# Tuning an antibody Fv against a bacterial nucleotidyltransferase domain

A histidine projecting from a loop beside a charged helix marked the binding site on the target, a bacterial polymerase beta nucleotidyltransferase domain-containing protein. Every structure and outcome here was computed, and none was measured.

Target sequence: MNYQPYIDRLKKEKEKEKKLRANRRRRALEVAKELSTLLKNEFGAKKVYLFGSSLSNDTFYLHSDIDLGVEGIAPEKYLRALYEVNALHHGFKVDLIDLETCDDYLKRRILTKGREL

Starting Fv: VH: DVQLQESGPSLVKPSQTLSLTCSVTGDDFASEAWSWIRKFPGNRLEYMGYVDSDGNTFYNPSLKSRISITRDTSKNQYYLDLNSVTTEDTATYYCANHGLDYWGQGTLVTVSA VL: DIVLTQSPATLSVTPGNSVSLSCRASQSVRSRLHWYQQKSHESPRLLIKYVNDLASGIPSRFRGRGRGTRFRLSINSVETEDFGMYFCQQSLTDLKTFGGGTKLEIK

This is the structural model for those sequences.
């Protein structure tokens, strides 16, 4: 029995899925950079870090599509910042971690494994 | 990596409905919101509206109840219907994502008797 | 509606010189102001998001600044490929609006 046509179809589907995942990760990076600029310009953020896929084994906040760690946002502005970065219809769910109040383990992971934007 | 392409008629008679399709490739169509924009002769750009991932819409008030924007996630397409057109609706029509990062090539629609 | 007024309507420049384009909003748009280039027979191309975030692939000779109601786009050392229309666009509200454009042309 010849299984080669089925094997070829499966390979094609895997390559298609790989391309779609790569495109979504590239789009996520673009959106994250735009959100970093918005957070700095409107909410006083001094530093913004992208993390997430490199931290996939950290279970606390990993259900979101874009994970940002921030420094410098005044406490009273934090919830509005979180709301506004999610209200832009970019197609991603955004989690915003305040590095000045989060637990020390998460802070170290973000600062060592994350990418400053 | 995102590609958008408009399709539909290039000539529409007054009082008819202008219907356009946008086909989207190379991105996560289902999760994003999608927009229509038009450019009149004389280089004036007008935002027409969007449809979001849940099917909710926003429409430019100047288009009142003449406009409808819908989507079909199974086809990676979304649509523009503009009712009761006049010669003032002659324009190049563009599809784009909500953030207006990616635009289609545009399609000229002429409204003429 | 938030009205965006661009000036001047036309800028004539010799390649190699620098230019600055103005966009004024009828009310504050905070930092929700973006810039586009459109050449003849092409679609608009995003240059800058949120006042000063250069879009991917845009050369660093393009620079944005401003806040609130007054914004500027600068092009240092204009190159021949830079000629065309430039539009500002605000996204503070769902009803996005565009400026009337500035045409950049060769002197």
């Amino acid at each position: 029995m010849n299984y080669q046509p089925y094997i070829d179809r499966l390979k094609k589907e895997k390559e298609k899925e790989k391309k779609l995942r790569a495109n979504r990760r590239r789009r996520a990076l673009e959106v994250a950079k735009e959100l970093s600029t918005l957070l700095k310009n409107e909410f006083g953020a001094k530093k913004v870090y992208l993390f997430g896929s490199s931290l996939s084994n950290d279970t606390f906040y990993l259900h979101s599509d874009i994970d940002l760690g921030v420094e410098g946002i005044a406490p009273e502005k934090y919830l509005r910042a979180l709301y506004e970065v999610n209200a832009l219809h970019h197609g991603f769910k955004v989690d915003l971690i305040d590095l000045e109040t989060c637990d020390d383990y998460l802070k170290r992971r973000i600062l060592t494994k994350g990418r400053e934007l | 990596d995102v590609q958008l392409q408009e399709s539909g008629p290039s000539l529409v008679k007054p009082s008819q409905t202008l219907s356009l399709t946008c086909s989207v490739t190379g991105d996560d169509f289902a999760s994003e919101a999608w927009s229509w924009i038009r450019k009149f002769p004389g280089n004036r750009l007008e935002y027409m509206g969007y449809v979001d991932s849940d099917g909710n819409t926003f429409y430019n008030p100047s288009l009142k109840s003449r406009i409808s924007i819908t989507r079909d996630t199974s086809k990676n397409q979304y649509y523009l219907d503009l009712n009761s057109v006049t010669t003032e609706d002659t324009a190049t029509y563009y599809c784009a994502n909500h953030g207006l990062d990616y635009w289609g090539q545009g399609t000229l629609v002429t409204v003429s008797a | 509606d938030i009205v965006l007024t661009q000036s001047p309507a036309t800028l004539s420049v010799t390649p190699g010189n620098s230019v600055s384009l103005s966009c004024r909003a009828s009310q504050s748009v905070r930092s929700r102001l973006h810039w586009y280039q459109q050449k003849s027979h092409e679609s608009p191309r995003l240059l800058i998001k949120y006042v000063n975030d250069l879009a991917s692939g845009i050369p660093s000779r393009f620079r944005g600044r401003g806040r609130g109601t007054r914004f500027r786009l600068s092009i240092n050392s204009v190159e021949t490929e830079d000629f065309g229309m430039y539009f500002c666009q605000q996204s503070l509200t769902d009803l996005k609006t565009f400026g009337g454009g500035t045409k950049l042309e060769i002197k």

Binder residues carry the prefix H: (heavy chain) or L: (light chain), and unprefixed residues belong to the target. Numbering is sequential along each chain and follows no antibody scheme.

Initially, the heavy chain met the loop histidine, H89, and the helix around R24 and R27, while the light chain covered E34 to E42. Each mutant was compared with its parent, the best design up to that point.

## Mutant 1: H:102 and L:32

The substitutions were Y to A at position H:102 and R to G at position L:32. The tyrosine had rested on R27 and hydrogen-bonded to E30; the arginine had touched L38 and formed salt bridges with E42 and E84. If tested, this mutant should come out far behind the parent. No reliable pose emerged, and either lost side chain could have been responsible.

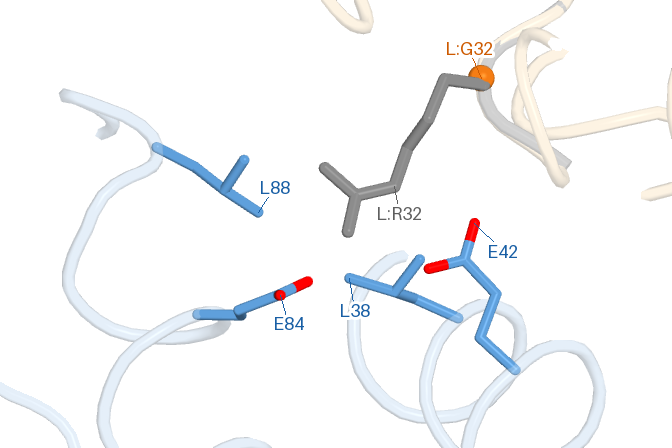
R to G at L:32, overlaid on the parent's pose, with the old side chain gray, the new residue orange and target L38, E42 and E84 blue. Throughout, dashed lines are the polar contacts of just the one model drawn; only those that persist from model to model count as bonds in the text.

## Mutant 2: H:31 and L:31

S to Y at position H:31 accompanied S to G at position L:31. The heavy-chain serine had hydrogen-bonded to R24 and the G91 backbone, and the light-chain serine to E42. This mutant was predicted to be much the weaker binder. It could not be placed with confidence, leaving the cause unresolved.

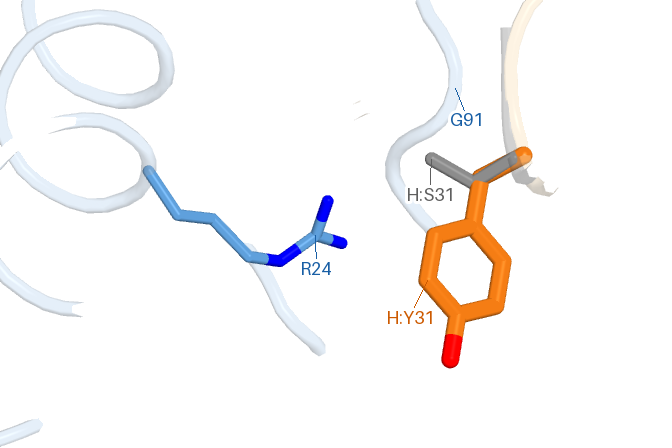
S to Y at H:31 near R24 and G91, overlaid on the parent's pose.

## Mutant 3: H:101

D to Y at position H:101 replaced a CDR-H3 aspartate that paired with R27 but lay near the like-charged E34. The computed outcome was a loss of binding. Tyrosine pressed against E34 and hydrogen-bonded to it, while L:K49 lost its salt bridge to E34 and L:N52 its hydrogen bond to N41. The bulky ring probably disturbed these light-chain contacts.

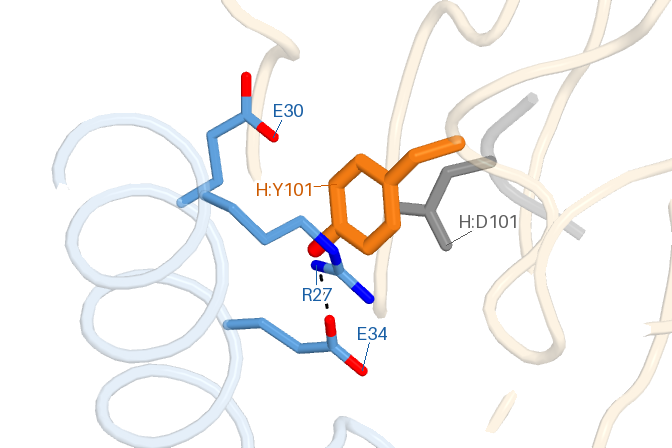
D to Y at H:101, with R27, E30 and E34.

## Mutant 4: L:53

D to M at position L:53 altered a CDR-L2 residue that had leaned on T37. In a test, the mutant should finish ahead of the parent, and it was carried forward. Methionine lay across K33, E34 and T37. Its flexible chain probably covered their nonpolar portions, and the exchange also removed a negative charge near E34.

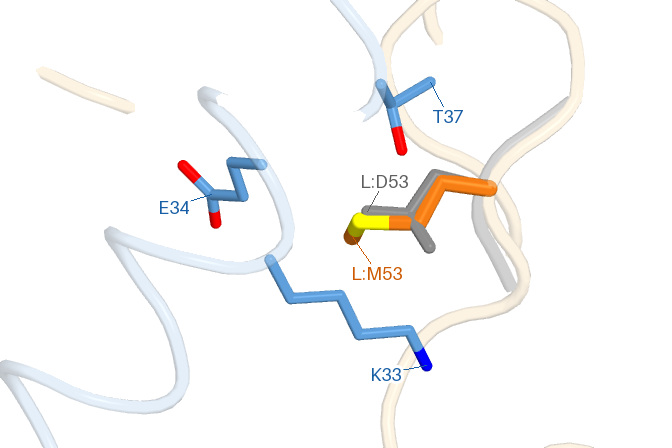
D to M at L:53, with K33, E34 and T37.

## Mutant 5: H:31 and H:98

S to H at position H:31 was paired with H to L at position H:98. The serine had bonded to R24 and G91; the histidine had touched H89 and bonded to the L88 backbone. The resulting Fv was modelled as the weaker binder. The replacements still touched G91 and H89, but those hydrogen bonds vanished, as did neighboring contacts with N23, R24 and H89. Together, these losses may explain the decline.

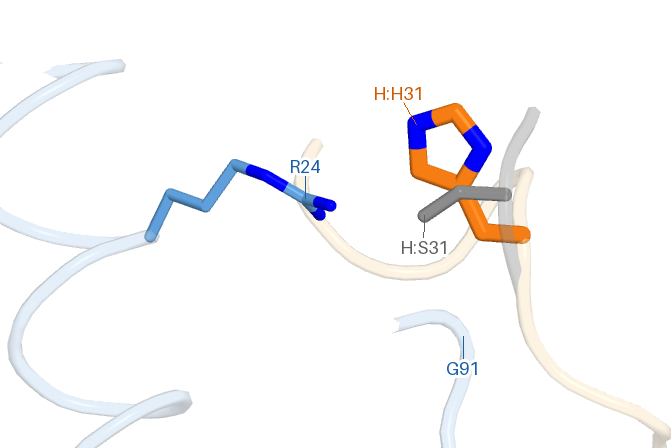
S to H at H:31, with R24 and G91.

## Mutant 6: H:31 and H:33

Within CDR-H1, S to Y at position H:31 joined A to S at position H:33. The old serine had contacted R24 and G91, and the alanine H89. The predicted outcome was a gain in binding, making this the new parent. Tyrosine reached R24, L62 and H63, whereas H:S33 only grazed H89. The broader packing might have offset lost bonds from H:D1 to N23 and H:D28 to R24, but neither substitution could be credited alone.

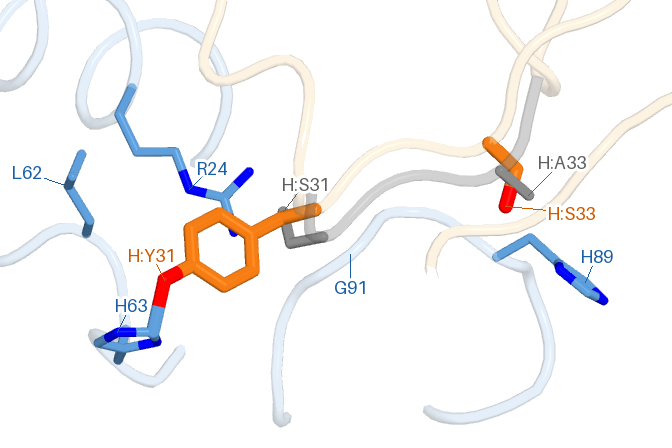
S to Y at H:31 and A to S at H:33, with R24, L62, H63 and H89.

## Mutant 7: H:56 and H:99

N to E at position H:56 and G to R at position H:99 changed residues without persistent target contacts. If tested, the pair should trail the parent. The glutamate remained unengaged. The arginine paired with E34 and touched H90, but also approached R27, where repulsion may have outweighed those additions.

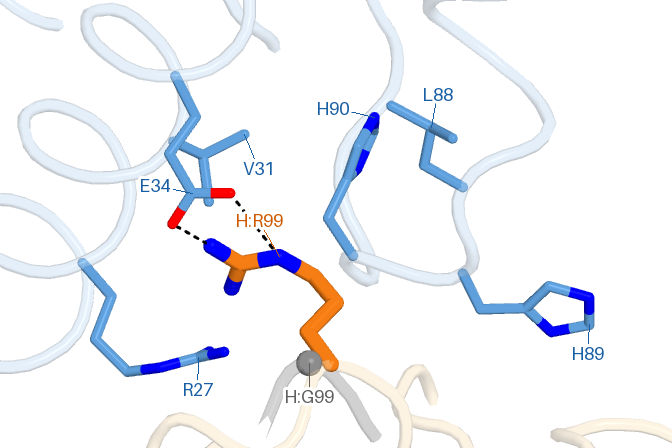
G to R at H:99, with R27, E34 and H90.

## Mutant 8: H:102

Y to G at position H:102 removed the CDR-H3 side chain that met R27 and E30. This mutant was expected to bind more weakly than its parent. Glycine made no lasting contact, suggesting that the tyrosine's ring packing, its hydrogen bond or both had mattered.

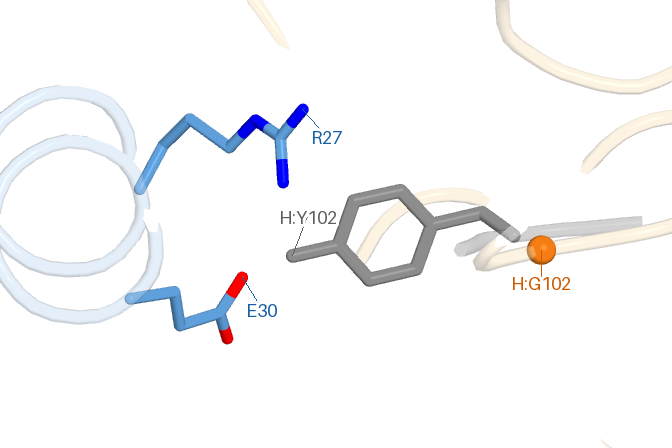
Y to G at H:102, with R27 and E30.

## Mutant 9: H:98 and L:51

H to N at position H:98 came with V to T at position L:51. The histidine had rested against H89, and the valine had brushed N41. The computed result was no real change in binding, so the parent was retained. Both contacts persisted, which probably explained the tolerance.

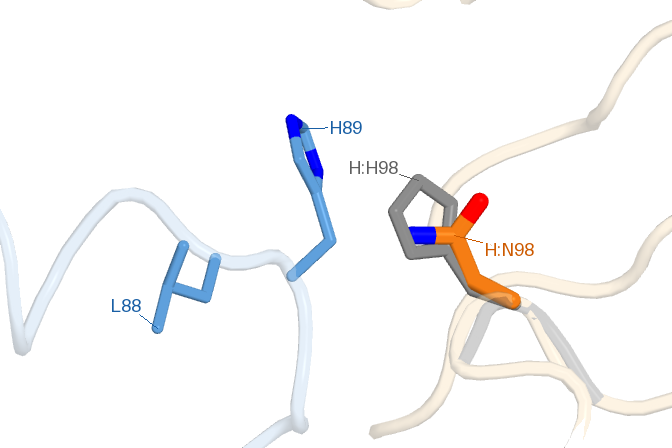
H to N at H:98, with L88 and H89.

## Mutant 10: L:31 and L:50

S to R at position L:31 and Y to W at position L:50 enlarged both side chains. The serine had fitted against N41 and E42, and the tyrosine against E34 and L38. On testing, this mutant should fall far behind the parent. No dependable pose was found; crowding against the helix was one possible cause.

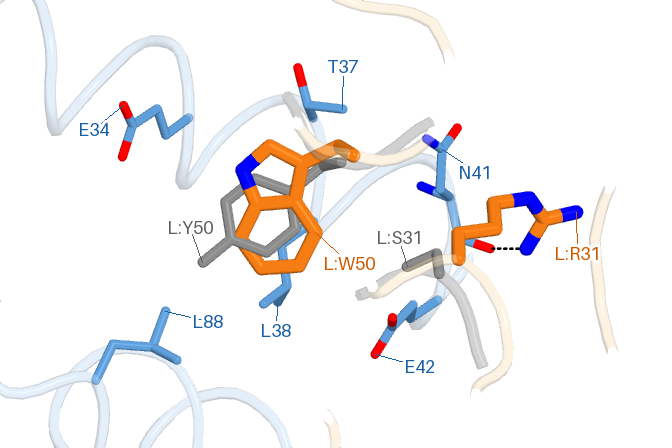
S to R at L:31 and Y to W at L:50 near E34, L38, N41 and E42, overlaid on the parent's pose.

## Mutant 11: H:97 and L:49

N to T at position H:97 accompanied K to G at position L:49. The asparagine had scarcely reached R27, whereas the framework lysine had formed a salt bridge with E34. This Fv was predicted to be by far the weaker binder. It adopted a different pose, with H:T97 grazing R80 and L:G49 skimming L79 and Y83. The lysine may have helped anchor the original orientation, although its role was not isolated.

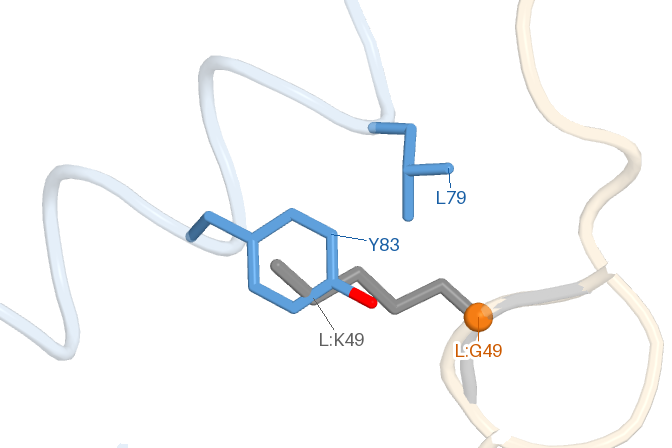
K to G at L:49 near L79 and Y83, with the parent overlaid on the mutant's pose.

## Mutant 12: H:28 and H:50

D to T at position H:28 was combined with Y to P at position H:50. The aspartate had touched R24, and the tyrosine had both packed against H89 and hydrogen-bonded to it. The modelled outcome was reduced binding. Threonine contacted L20, N23 and R24, but proline lost hold of H89 and may also have distorted the CDR-H2 backbone.

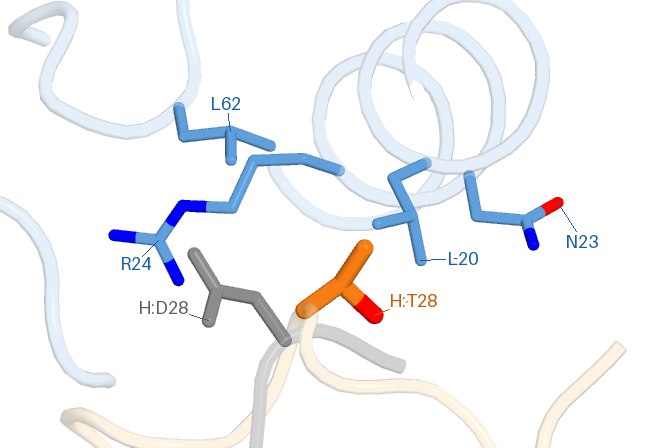
D to T at H:28, with L20, N23 and R24.

## Mutant 13: H:27 and H:101

D to N was introduced at both position H:27 and position H:101. The former had lightly touched L20; the latter had paired with R27 close to E34. If tested, this mutant should outperform the parent, which it replaced. H:N27 brushed L20 and R27, while H:N101 traded the salt bridge for a hydrogen bond to E34. The amide plausibly relieved repulsion without the bulk of the earlier tyrosine, though H:N27 could also have contributed.

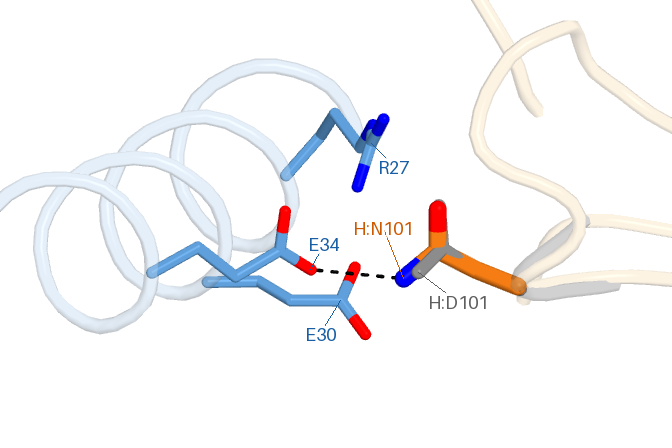
D to N at H:101, with R27, E30 and E34.

## Mutant 14: H:28 and L:53

D to H at position H:28 joined M to I at position L:53. The aspartate had only grazed R24, while the methionine had spanned K33, E34 and T37. The mutant was computed to be a much weaker binder. Histidine met R24 and R27, but isoleucine kept only K33, and L:N52 lost its bond to N41. The shorter, branched side chain perhaps fitted poorly, although harm from the histidine could not be excluded.

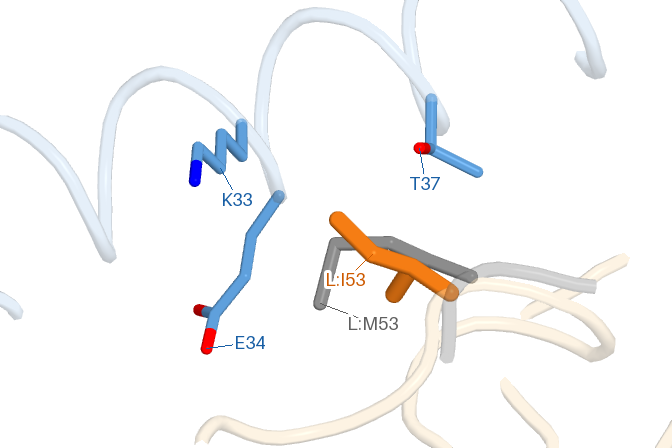
M to I at L:53, with K33, E34 and T37.

## Mutant 15: L:50 and L:51

Y to R at position L:50 and V to A at position L:51 altered neighbors in CDR-L2. The tyrosine had covered E34 and L38, and the valine had skimmed N41. The predicted result was a large loss of binding. No trustworthy pose remained. As in mutant 10, replacing L:Y50 was a plausible but unisolated cause.

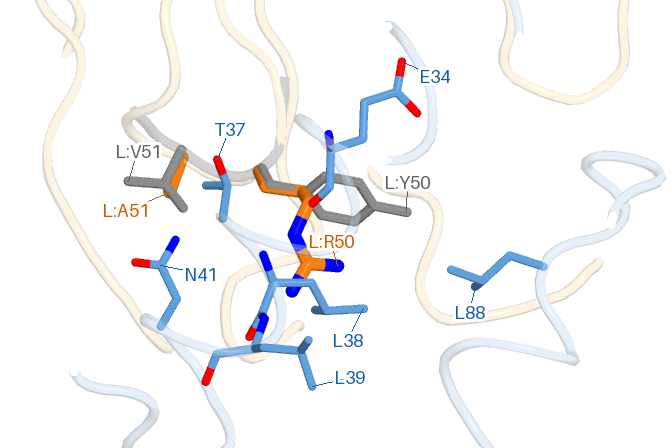
Y to R at L:50 and V to A at L:51 near E34, L38 and N41, overlaid on the parent's pose.

## Mutant 16: H:32 and L:30

E to D at position H:32 came with R to K at position L:30. The glutamate had paired with R27, and the arginine with E42 and E84. In a test, the mutant should come out about level with the parent, which was kept. Aspartate merely brushed H90, lysine touched E42, and H:S33 lost its packing against H89. A new hydrogen bond from H:N101 to R27 may have compensated, but the contacts did not fully explain why the salt bridges were dispensable.

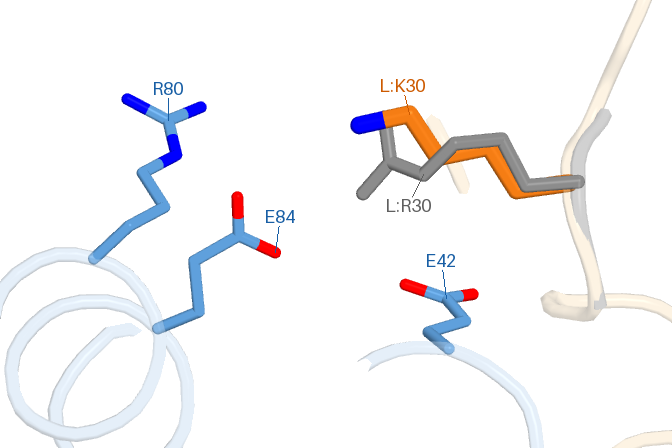
R to K at L:30, with E42, R80 and E84.

## Mutant 17: H:31

Y to S at position H:31 restored the starting residue where tyrosine now lay against R24 and G91. The mutant was predicted to be neither appreciably stronger nor weaker, and the parent stayed. Serine touched G91 and hydrogen-bonded to R24, apparently serving as well as the ring. This hinted that H:S33 had contributed in mutant 6, and that L:G31 had been the liability in mutant 2, although the backgrounds differed.

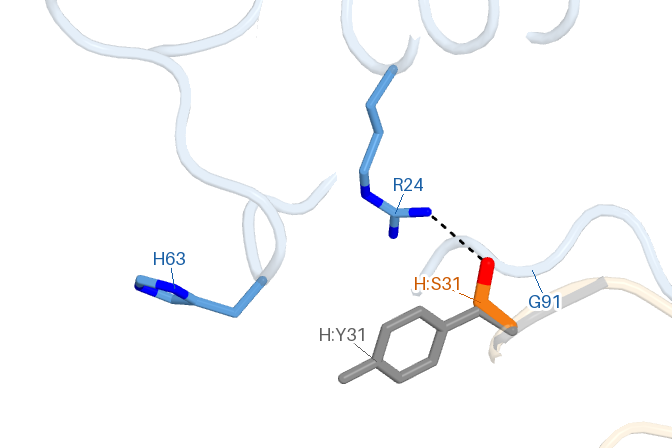
Y to S at H:31, with R24, H63 and G91.

## The final design and the target's preferences

Mutant 13 was the best design, with predicted binding far better than that of the starting Fv. It carried H:N27, H:Y31, H:S33, H:N101 and L:M53.

Final Fv: VH: DVQLQESGPSLVKPSQTLSLTCSVTGNDFAYESWSWIRKFPGNRLEYMGYVDSDGNTFYNPSLKSRISITRDTSKNQYYLDLNSVTTEDTATYYCANHGLNYWGQGTLVTVSA VL: DIVLTQSPATLSVTPGNSVSLSCRASQSVRSRLHWYQQKSHESPRLLIKYVNMLASGIPSRFRGRGRGTRFRLSINSVETEDFGMYFCQQSLTDLKTFGGGTKLEIK

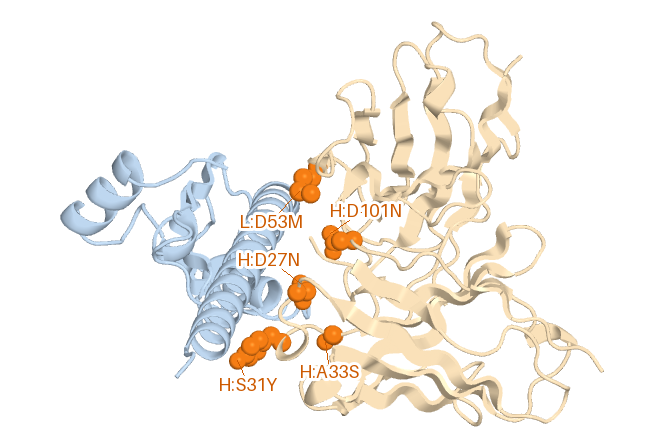
The final complex, with the target pale blue, the binder pale orange and side chains that differ from the start as orange spheres.

Along the acidic stretch of the helix, the predictions favored positive charges at L:49 and L:32 facing E34 and E42, a small serine at L:31, tyrosine at L:50 and a long, flexible nonpolar chain at L:53. In the heavy chain, they favored tyrosine at H:102 against R27 and E30, and a compact neutral amide at H:101. The target's H89 was best enclosed by H:Y50, H:S33 and a polar histidine or asparagine at H:98. Serine and tyrosine both suited H:31, and charge-preserving changes at H:32 and L:30 were tolerated together.

The predictions argued against bulk at H:101, arginine at H:99 beside R27, branching at L:53, proline at H:50 and trimming contact residues to glycine. Many of these preferences came from paired substitutions, so the clearest evidence concerned L:53, H:101, H:102 and H:31, each of which was also changed alone.